# Shaping a nanobody against a DUF1659 protein

The target is a DUF1659 domain-containing protein from Bombilactobacillus, or possibly one domain of it. Its binding site combines a largely hydrophobic helical face with neighboring strands and a connecting loop.

Target sequence: MQTKQNWLSTTVNYHFVQPGTGTTRQQRLANVIANPSDEQVLAVGNALANLGEATNLESAELTVRSTILAND

Starting nanobody (VHH): EVQLVESGGGVVQPGGSLRLSCAASGFTFSASVTYWYRQAAGIERELIATIFDDGIKRYVDSVKGRFTISRDNSENTMYLQMNSLRAEDTGLYYCARLDLARNFHIYWGQGTLVTVSS

Co-folded model of the target and the binder:
């Protein structure tokens, strides 16, 4: 059974870690397209990892909001 | 449509300062992740500074303490203040915008040349 979803928003929260100290930092990006590819999300995160105090991308956390409509 | 136009490049002596500008049309800086890149001859473009949509600023180590990224939302313009310039800072400087809502498309400016020489 397939349901119809109406996408509302996507946010990415990147987690960076500084090697050696284990210090972590987060950077949130809003207004992301629906269903972004893992490659694009990670490519942006890796490009940003070399800026500032954090040097390694640890993870990218996606938050997706949608509604499910009761029709085909 | 979306355009980015850099200006403010020039020739300066080592230790000098320049302020680069990036004027935008077709979008607003206040809702965007935007960058400064530079490219020396024969080398890949290097990301040097970012200002995020929440206003947080980040720099690569080679420019920290010397360069400052900023934006003026009323003028829809982004800036790069470059102080204590060195010969290795010579290159073509680009501003760029990452549009996460448009499938991660990157809009590029044409570049402005900075030459640091004695």

All structures and effects on binding here are computed, reflecting how a predictive model judges the interface, and none is measured. Residues are numbered sequentially along each chain, without an antibody numbering scheme. Each variant is made from the parent sequence, meaning the best design so far.

At the outset, the nanobody's CDR2 loop lies against target Q27, L29, L48 and L51. Its CDR3 loop forms backbone hydrogen bonds with target N31 and I33 and reaches the helix around V44.

## CDR2 and the target's strand

The first variant is D53M+R58Q+N103K. In the parent sequence, binder D53 hydrogen-bonds to the backbone of target A30, R58 rests against target R25 and L51, and the backbone of N103 bonds to target Q40. With these changes in place, predicted binding falls. The variant cannot be placed reliably on the target, and no single change can be blamed.

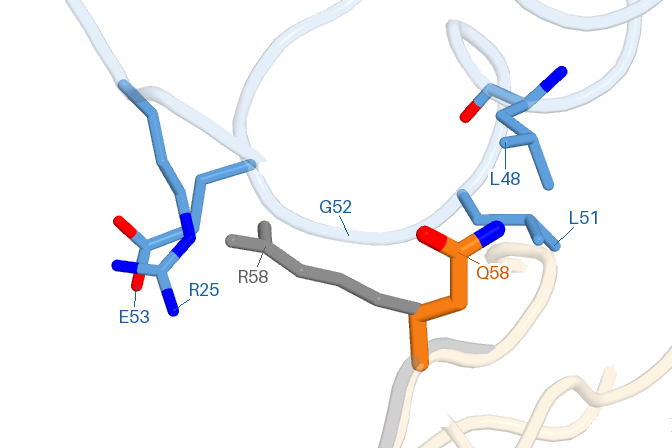
R58Q overlaid on the parent's pose, with the old side chain gray, the new one orange, and target R25, L48, L51, G52 and E53 blue. In every panel, a dashed line is a polar contact in that particular model; the text goes by what most predictions agree on, which may be fewer bonds.

R58N alone replaces the binder arginine that touches target L51 and sits near the like charge of target R25. Following this change, the complex is predicted to be less stable, and its arrangement is uncertain. Removing a repulsion sounds helpful, but the shorter asparagine may give up useful packing.

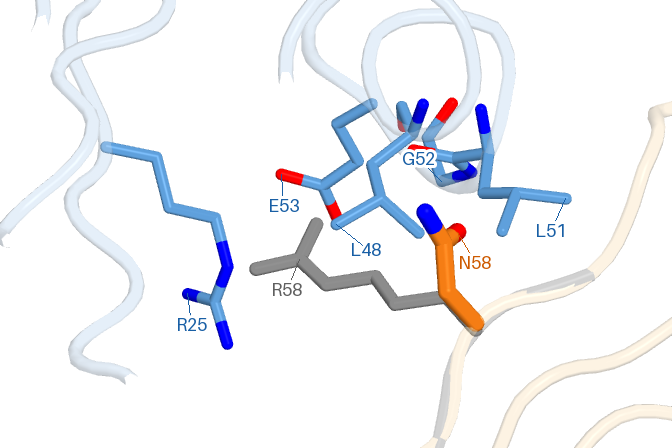
R58N overlaid on the parent's pose, near target R25, L48 and L51.

D53S changes the binder aspartate that bonds to the backbone of target A30. Relative to the parent sequence, it weakens the modelled association, and no dependable binding geometry emerges. A carboxylate may accept that hydrogen bond better than either serine or the earlier methionine.

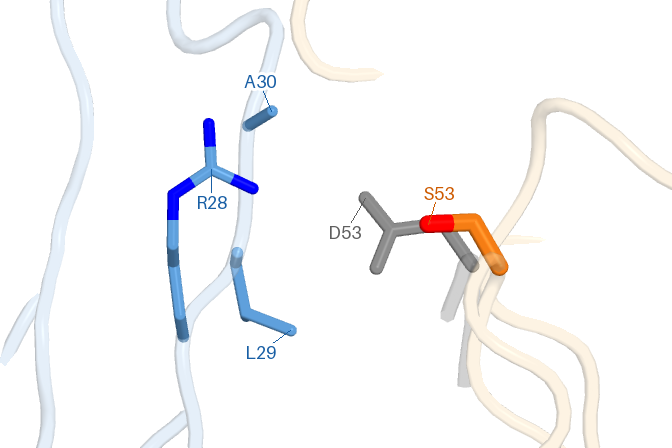
D53S overlaid on the parent's pose, beside target R28, L29 and A30.

Next door, D54F swaps an aspartate that hydrogen-bonds to target Q27 for an aromatic ring. With D54F, predicted binding weakens. The new contacts are unclear, but phenylalanine's side chain cannot make that bond, which may explain the loss. The starting design remains the parent sequence.

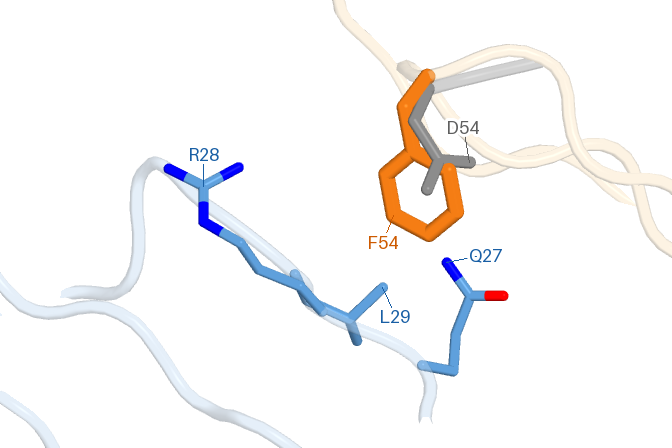
D54F overlaid on the parent's pose, beside target Q27, R28 and L29.

## The rim of the interface

H105K alters a CDR3 histidine that has no lasting contact with the target. With H105K in place, predicted binding rises. The lysine also stays clear of the target, while binder R58 stops packing against target R25, although their charges remain close. These contacts do not readily explain the gain. H105K joins the parent sequence.

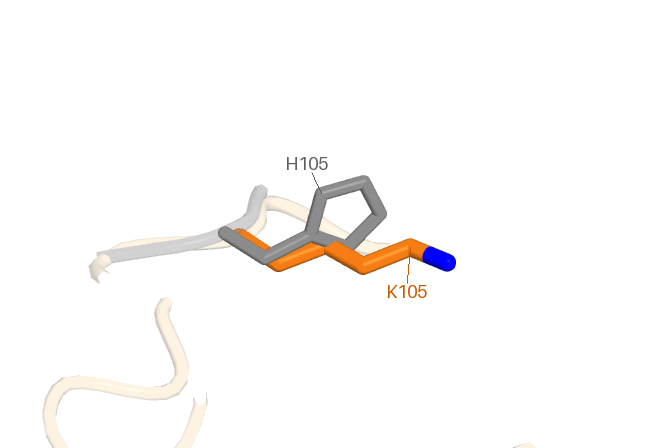
H105K, with no target residue near enough to show.

T28I, in the binder's CDR1, replaces a threonine that also lies away from the target. Following T28I, the modelled complex is about equally stable. Isoleucine finds no partner either, so its extra hydrophobic surface probably goes unused. The parent sequence keeps threonine.

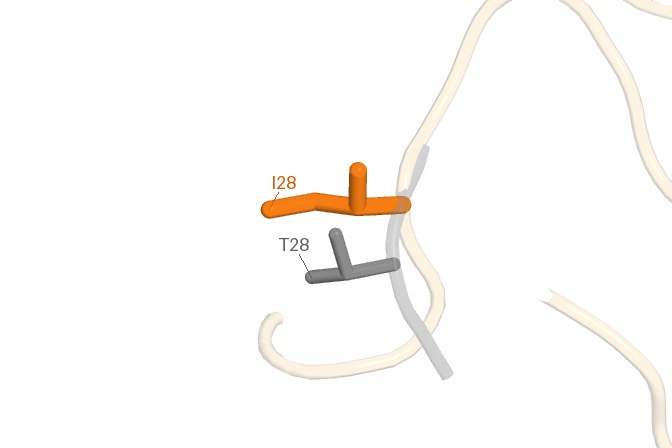
T28I in CDR1, with no target residue in range.

## The phenylalanines and their neighbors

F52W enlarges the CDR2 ring that nestles against target Q27, L29 and L48. Relative to the parent sequence, it greatly weakens the predicted association. The nanobody has no convincing placement, suggesting that tryptophan's larger ring fits poorly between strand and helix.

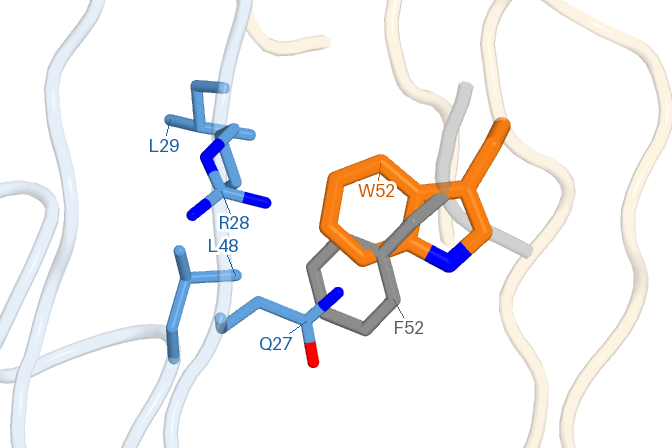
F52W among target Q27, R28, L29 and L48.

F52Q+I56H+F104T alters the same ring, along with binder I56, which grazes target Q27, and binder F104, which sits among target V32, I33, P36, Q40, V41 and V44. With this combination, computed binding weakens sharply, leaving no trustworthy pose. Trading both phenylalanines for polar residues plausibly removes much of the hydrophobic packing, though the effects cannot be separated.

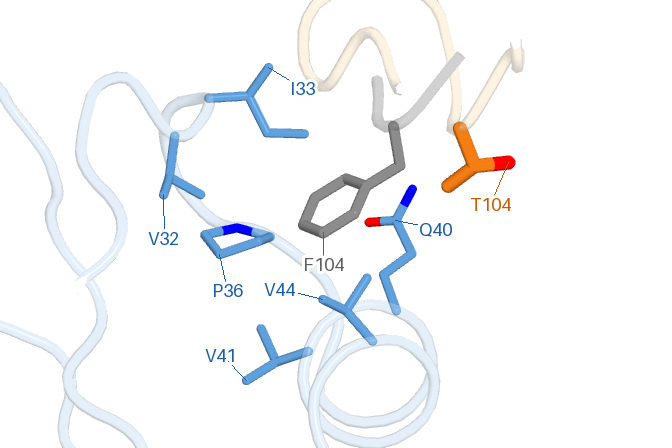
F104T overlaid on the parent's pose, among target V32, I33, P36, Q40, V41 and V44.

F52L+I56T+R58K stays within CDR2, where F52 meets target Q27, L29 and L48, I56 brushes target Q27, and R58 leans on target L51 near R25. With these changes in place, predicted binding falls steeply and the docking becomes uncertain. Leucine keeps the hydrophobicity and lysine the charge, so shape may matter too, but any of the changes could be responsible.

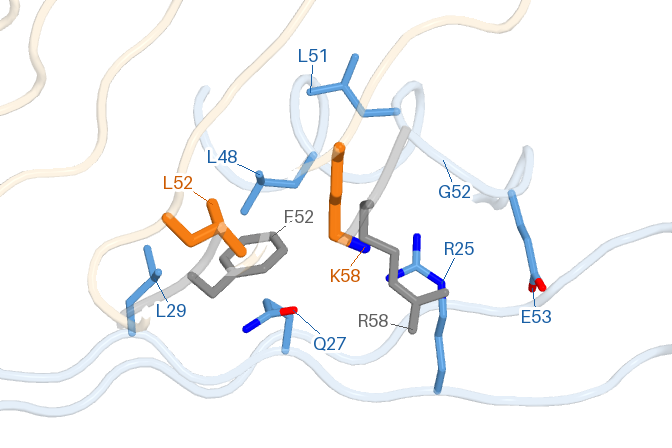
R58K and F52L near target R25, Q27, L29, L48 and L51.

R102I replaces a CDR3 arginine that only skims target I33. Following R102I, the complex is expected to be less stable. Isoleucine makes the same marginal contact, so the interface offers no clear reason.

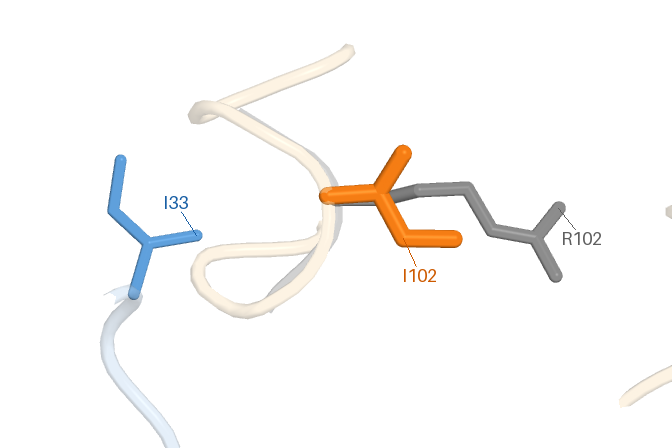
R102I beside target I33.

F104W adds bulk to the binder ring lodged between the target's loop (V32, I33, P36) and helix (Q40, V41, V44). Relative to the parent sequence, it severely weakens the modelled association. No reliable pose remains, perhaps because this pocket has little room beyond a phenyl ring. The parent sequence still carries only H105K.

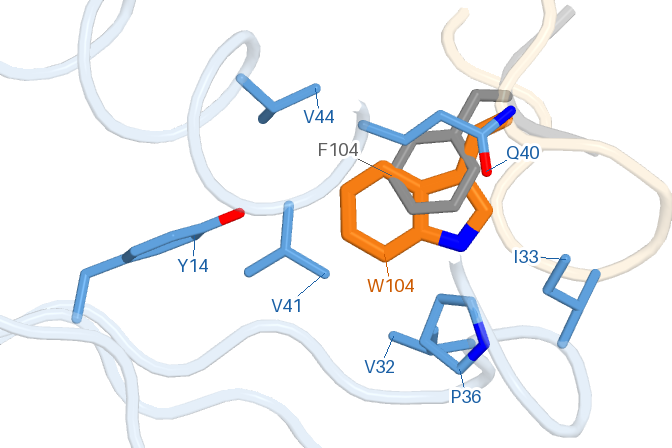
F104W with target Y14, V32, I33, P36, Q40, V41 and V44.

## The CDR loops and the helical face

T34D puts a negative charge in CDR1, at a threonine with no consistent target contact. With T34D, predicted binding improves. The aspartate does not engage the target either, but the nanobody shifts. Binder Y35 now lies against target L48 and L51, and framework Y37 also reaches L51. Binder F52 leaves target L29 and L48, and R58 moves away from the charge of target R25.

The benefit therefore seems indirect, possibly coming from tyrosine packing on the helix and reduced repulsion. T34D is carried forward alongside H105K.

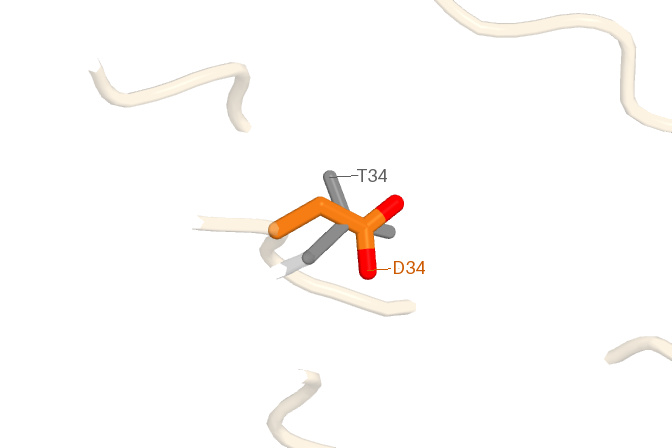
T34D in CDR1, with no target residue close enough to draw.

K105P changes the CDR3 lysine, which has no steady partner on the target. With K105P in place, predicted binding drops sharply, and the bound arrangement is unresolved. Since neither histidine nor lysine holds the target here, this position may act through loop shape, which proline's constrained backbone could distort.

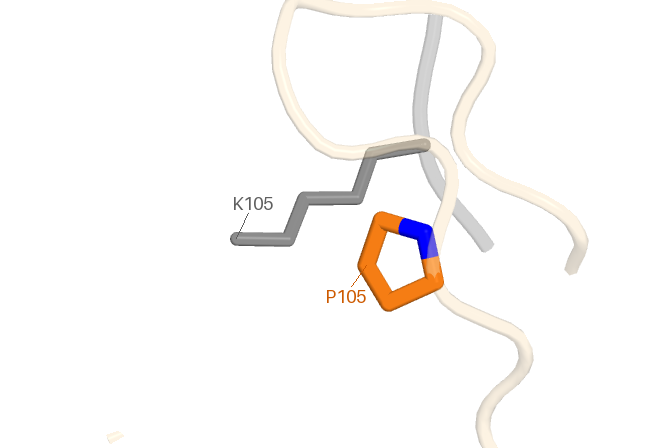
K105P in CDR3, with no target residue in range.

Y35T+D53K+F104Y spans all three binder loops. In the shifted pose, Y35 touches target L48 and L51, D53 hydrogen-bonds to target N31, and F104 contacts target L29, V32, I33, Q40, V41 and V44. Following these changes, the complex is predicted to be far less stable, with no well-defined geometry. Lost aromatic packing, a reversed charge and a hydroxyl in a greasy pocket could each contribute.

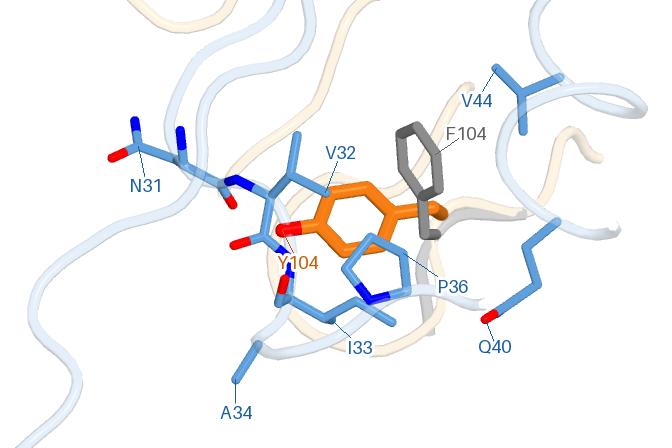
F104Y overlaid on the parent's pose, near target N31, V32, I33, P36, Q40 and V44.

In V33I+R102I+I106P, binder V33 starts in faint contact with target L29, R102 grazes target I33, and I106 rests on target A47. Relative to the parent sequence, the variant weakens the computed association. The new residues keep those contacts, and binder I33 also brushes target Q27. Elsewhere, binder L98 takes over from Y35 against target L48, and F104 gains target P36. Proline might strain CDR3, but the contacts leave the cause open.

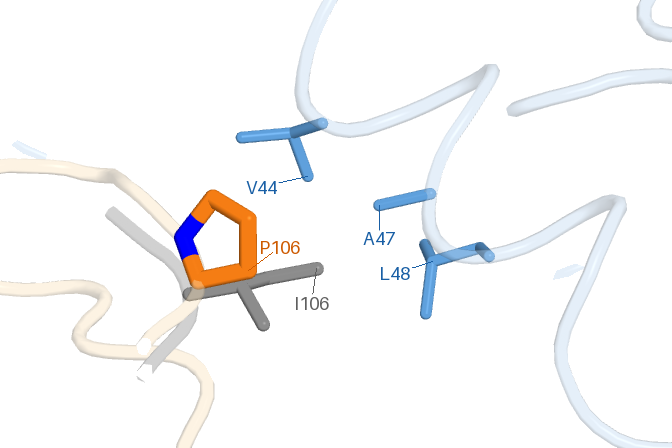
I106P beside target V44, A47 and L48.

R58F+L98N+K105H changes binder L98, which presses on target L29 and V44, plus two residues that currently lack stable target contacts. With this set, predicted binding weakens greatly, and the nanobody's position is uncertain. Polar asparagine is probably a poor match for that hydrophobic surface, but the variant also undoes H105K, and R58F may play a part.

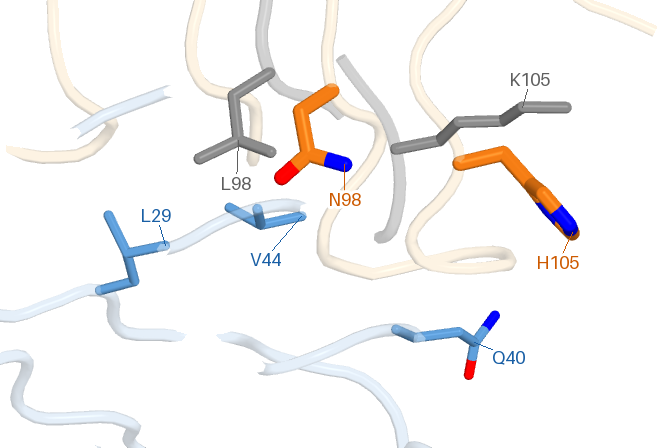
L98N and K105H with target L29, Q40 and V44.

## Around the target's strand and loop

I56T, now on its own, changes a CDR2 isoleucine that no longer keeps contact with the target. With I56T in place, predicted binding stays roughly level. Threonine is likewise out of contact, which probably explains the tolerance. The change is not kept.

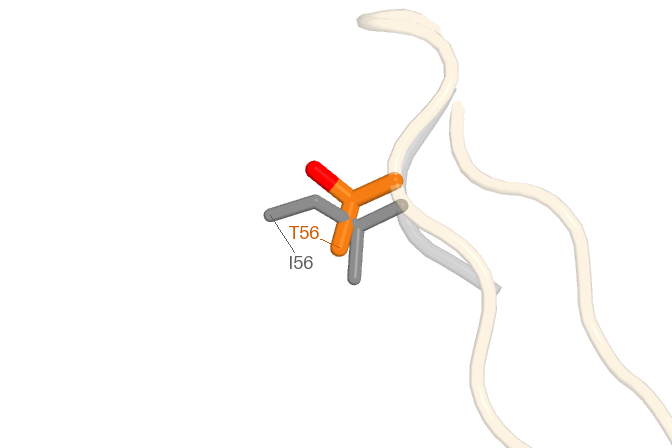
I56T in CDR2, with no target residue near enough to show.

T28I+V33I+R102I places isoleucines at peripheral binder positions: T28 lies off the target, V33 skims target L29, and R102 skims target I33. Following these changes, the modelled complex is more stable. The altered positions make the same contacts as before, while binder F104 adds target P36. That contact also appears with V33I+R102I+I106P, so it cannot be the whole explanation.

On an earlier parent sequence, T28I alone is neutral and R102I alone is unfavorable, while V33I is never tested alone. The credit thus belongs to the combination, and all three changes are carried forward.

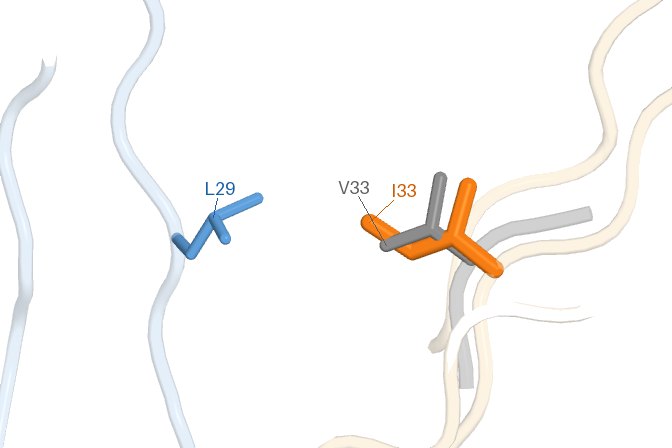
Binder V33I beside target L29.

L100F enlarges a CDR3 leucine that lies against target L29 and shares a backbone hydrogen bond with target I33. Relative to the parent sequence, it greatly weakens the predicted association. Phenylalanine keeps both interactions and also reaches target A30, N31 and V32. However, binder D53 loses its bond to target N31, F104 loses target L29, and W108 loses target A47. The ring seems to gain its contacts at the expense of the wider fit, and leucine stays.

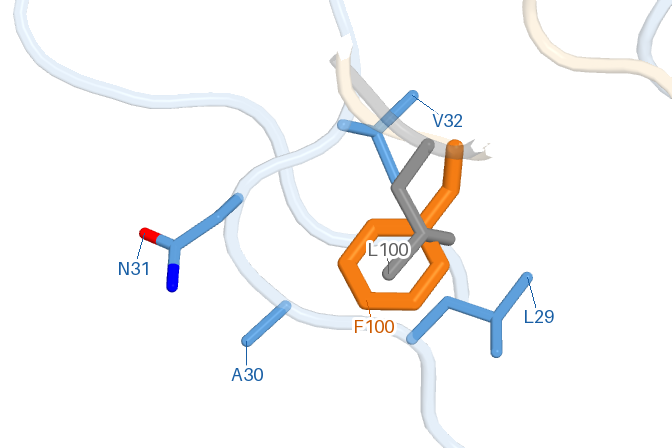
L100F against target L29, A30, N31 and V32.

## The whole interface

The best design overall is T28I+V33I+T34D+R102I+H105K. It is predicted to bind far better than the starting nanobody, with moderate confidence in the modelled interface.

Final sequence: EVQLVESGGGVVQPGGSLRLSCAASGFIFSASIDYWYRQAAGIERELIATIFDDGIKRYVDSVKGRFTISRDNSENTMYLQMNSLRAEDTGLYYCARLDLAINFKIYWGQGTLVTVSS

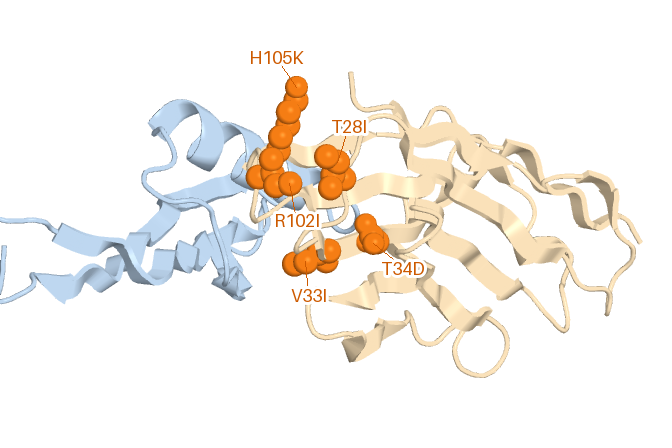
The final complex, with the target pale blue, the binder pale orange, and side chains that differ from the start as orange spheres.

The predictions favor a closely fitted hydrophobic CDR3. Binder F104 fills the pocket formed by target L29, V32, I33, P36, Q40, V41 and V44. Leucines at binder positions 98 and 100 cover target L29, with L98 also reaching V44. Along the helix, binder I106 meets target A47 and L48, while the aromatic Y35, Y37 and W108 gather around target L51. Hydrogen bonds complete the fit, linking binder D53 to target N31, and the backbones of binder L100 and N103 to target I33 and Q40, respectively.

The predictions disfavor larger rings at binder positions 100 and 104 and proline at 105. In the earlier pose, they also disfavor the replacements tried for binder F52, D53, D54 and R58. What they favor is preserving the central side chains and exploring nearby positions with little direct contact, as with aspartate at 34 and lysine at 105.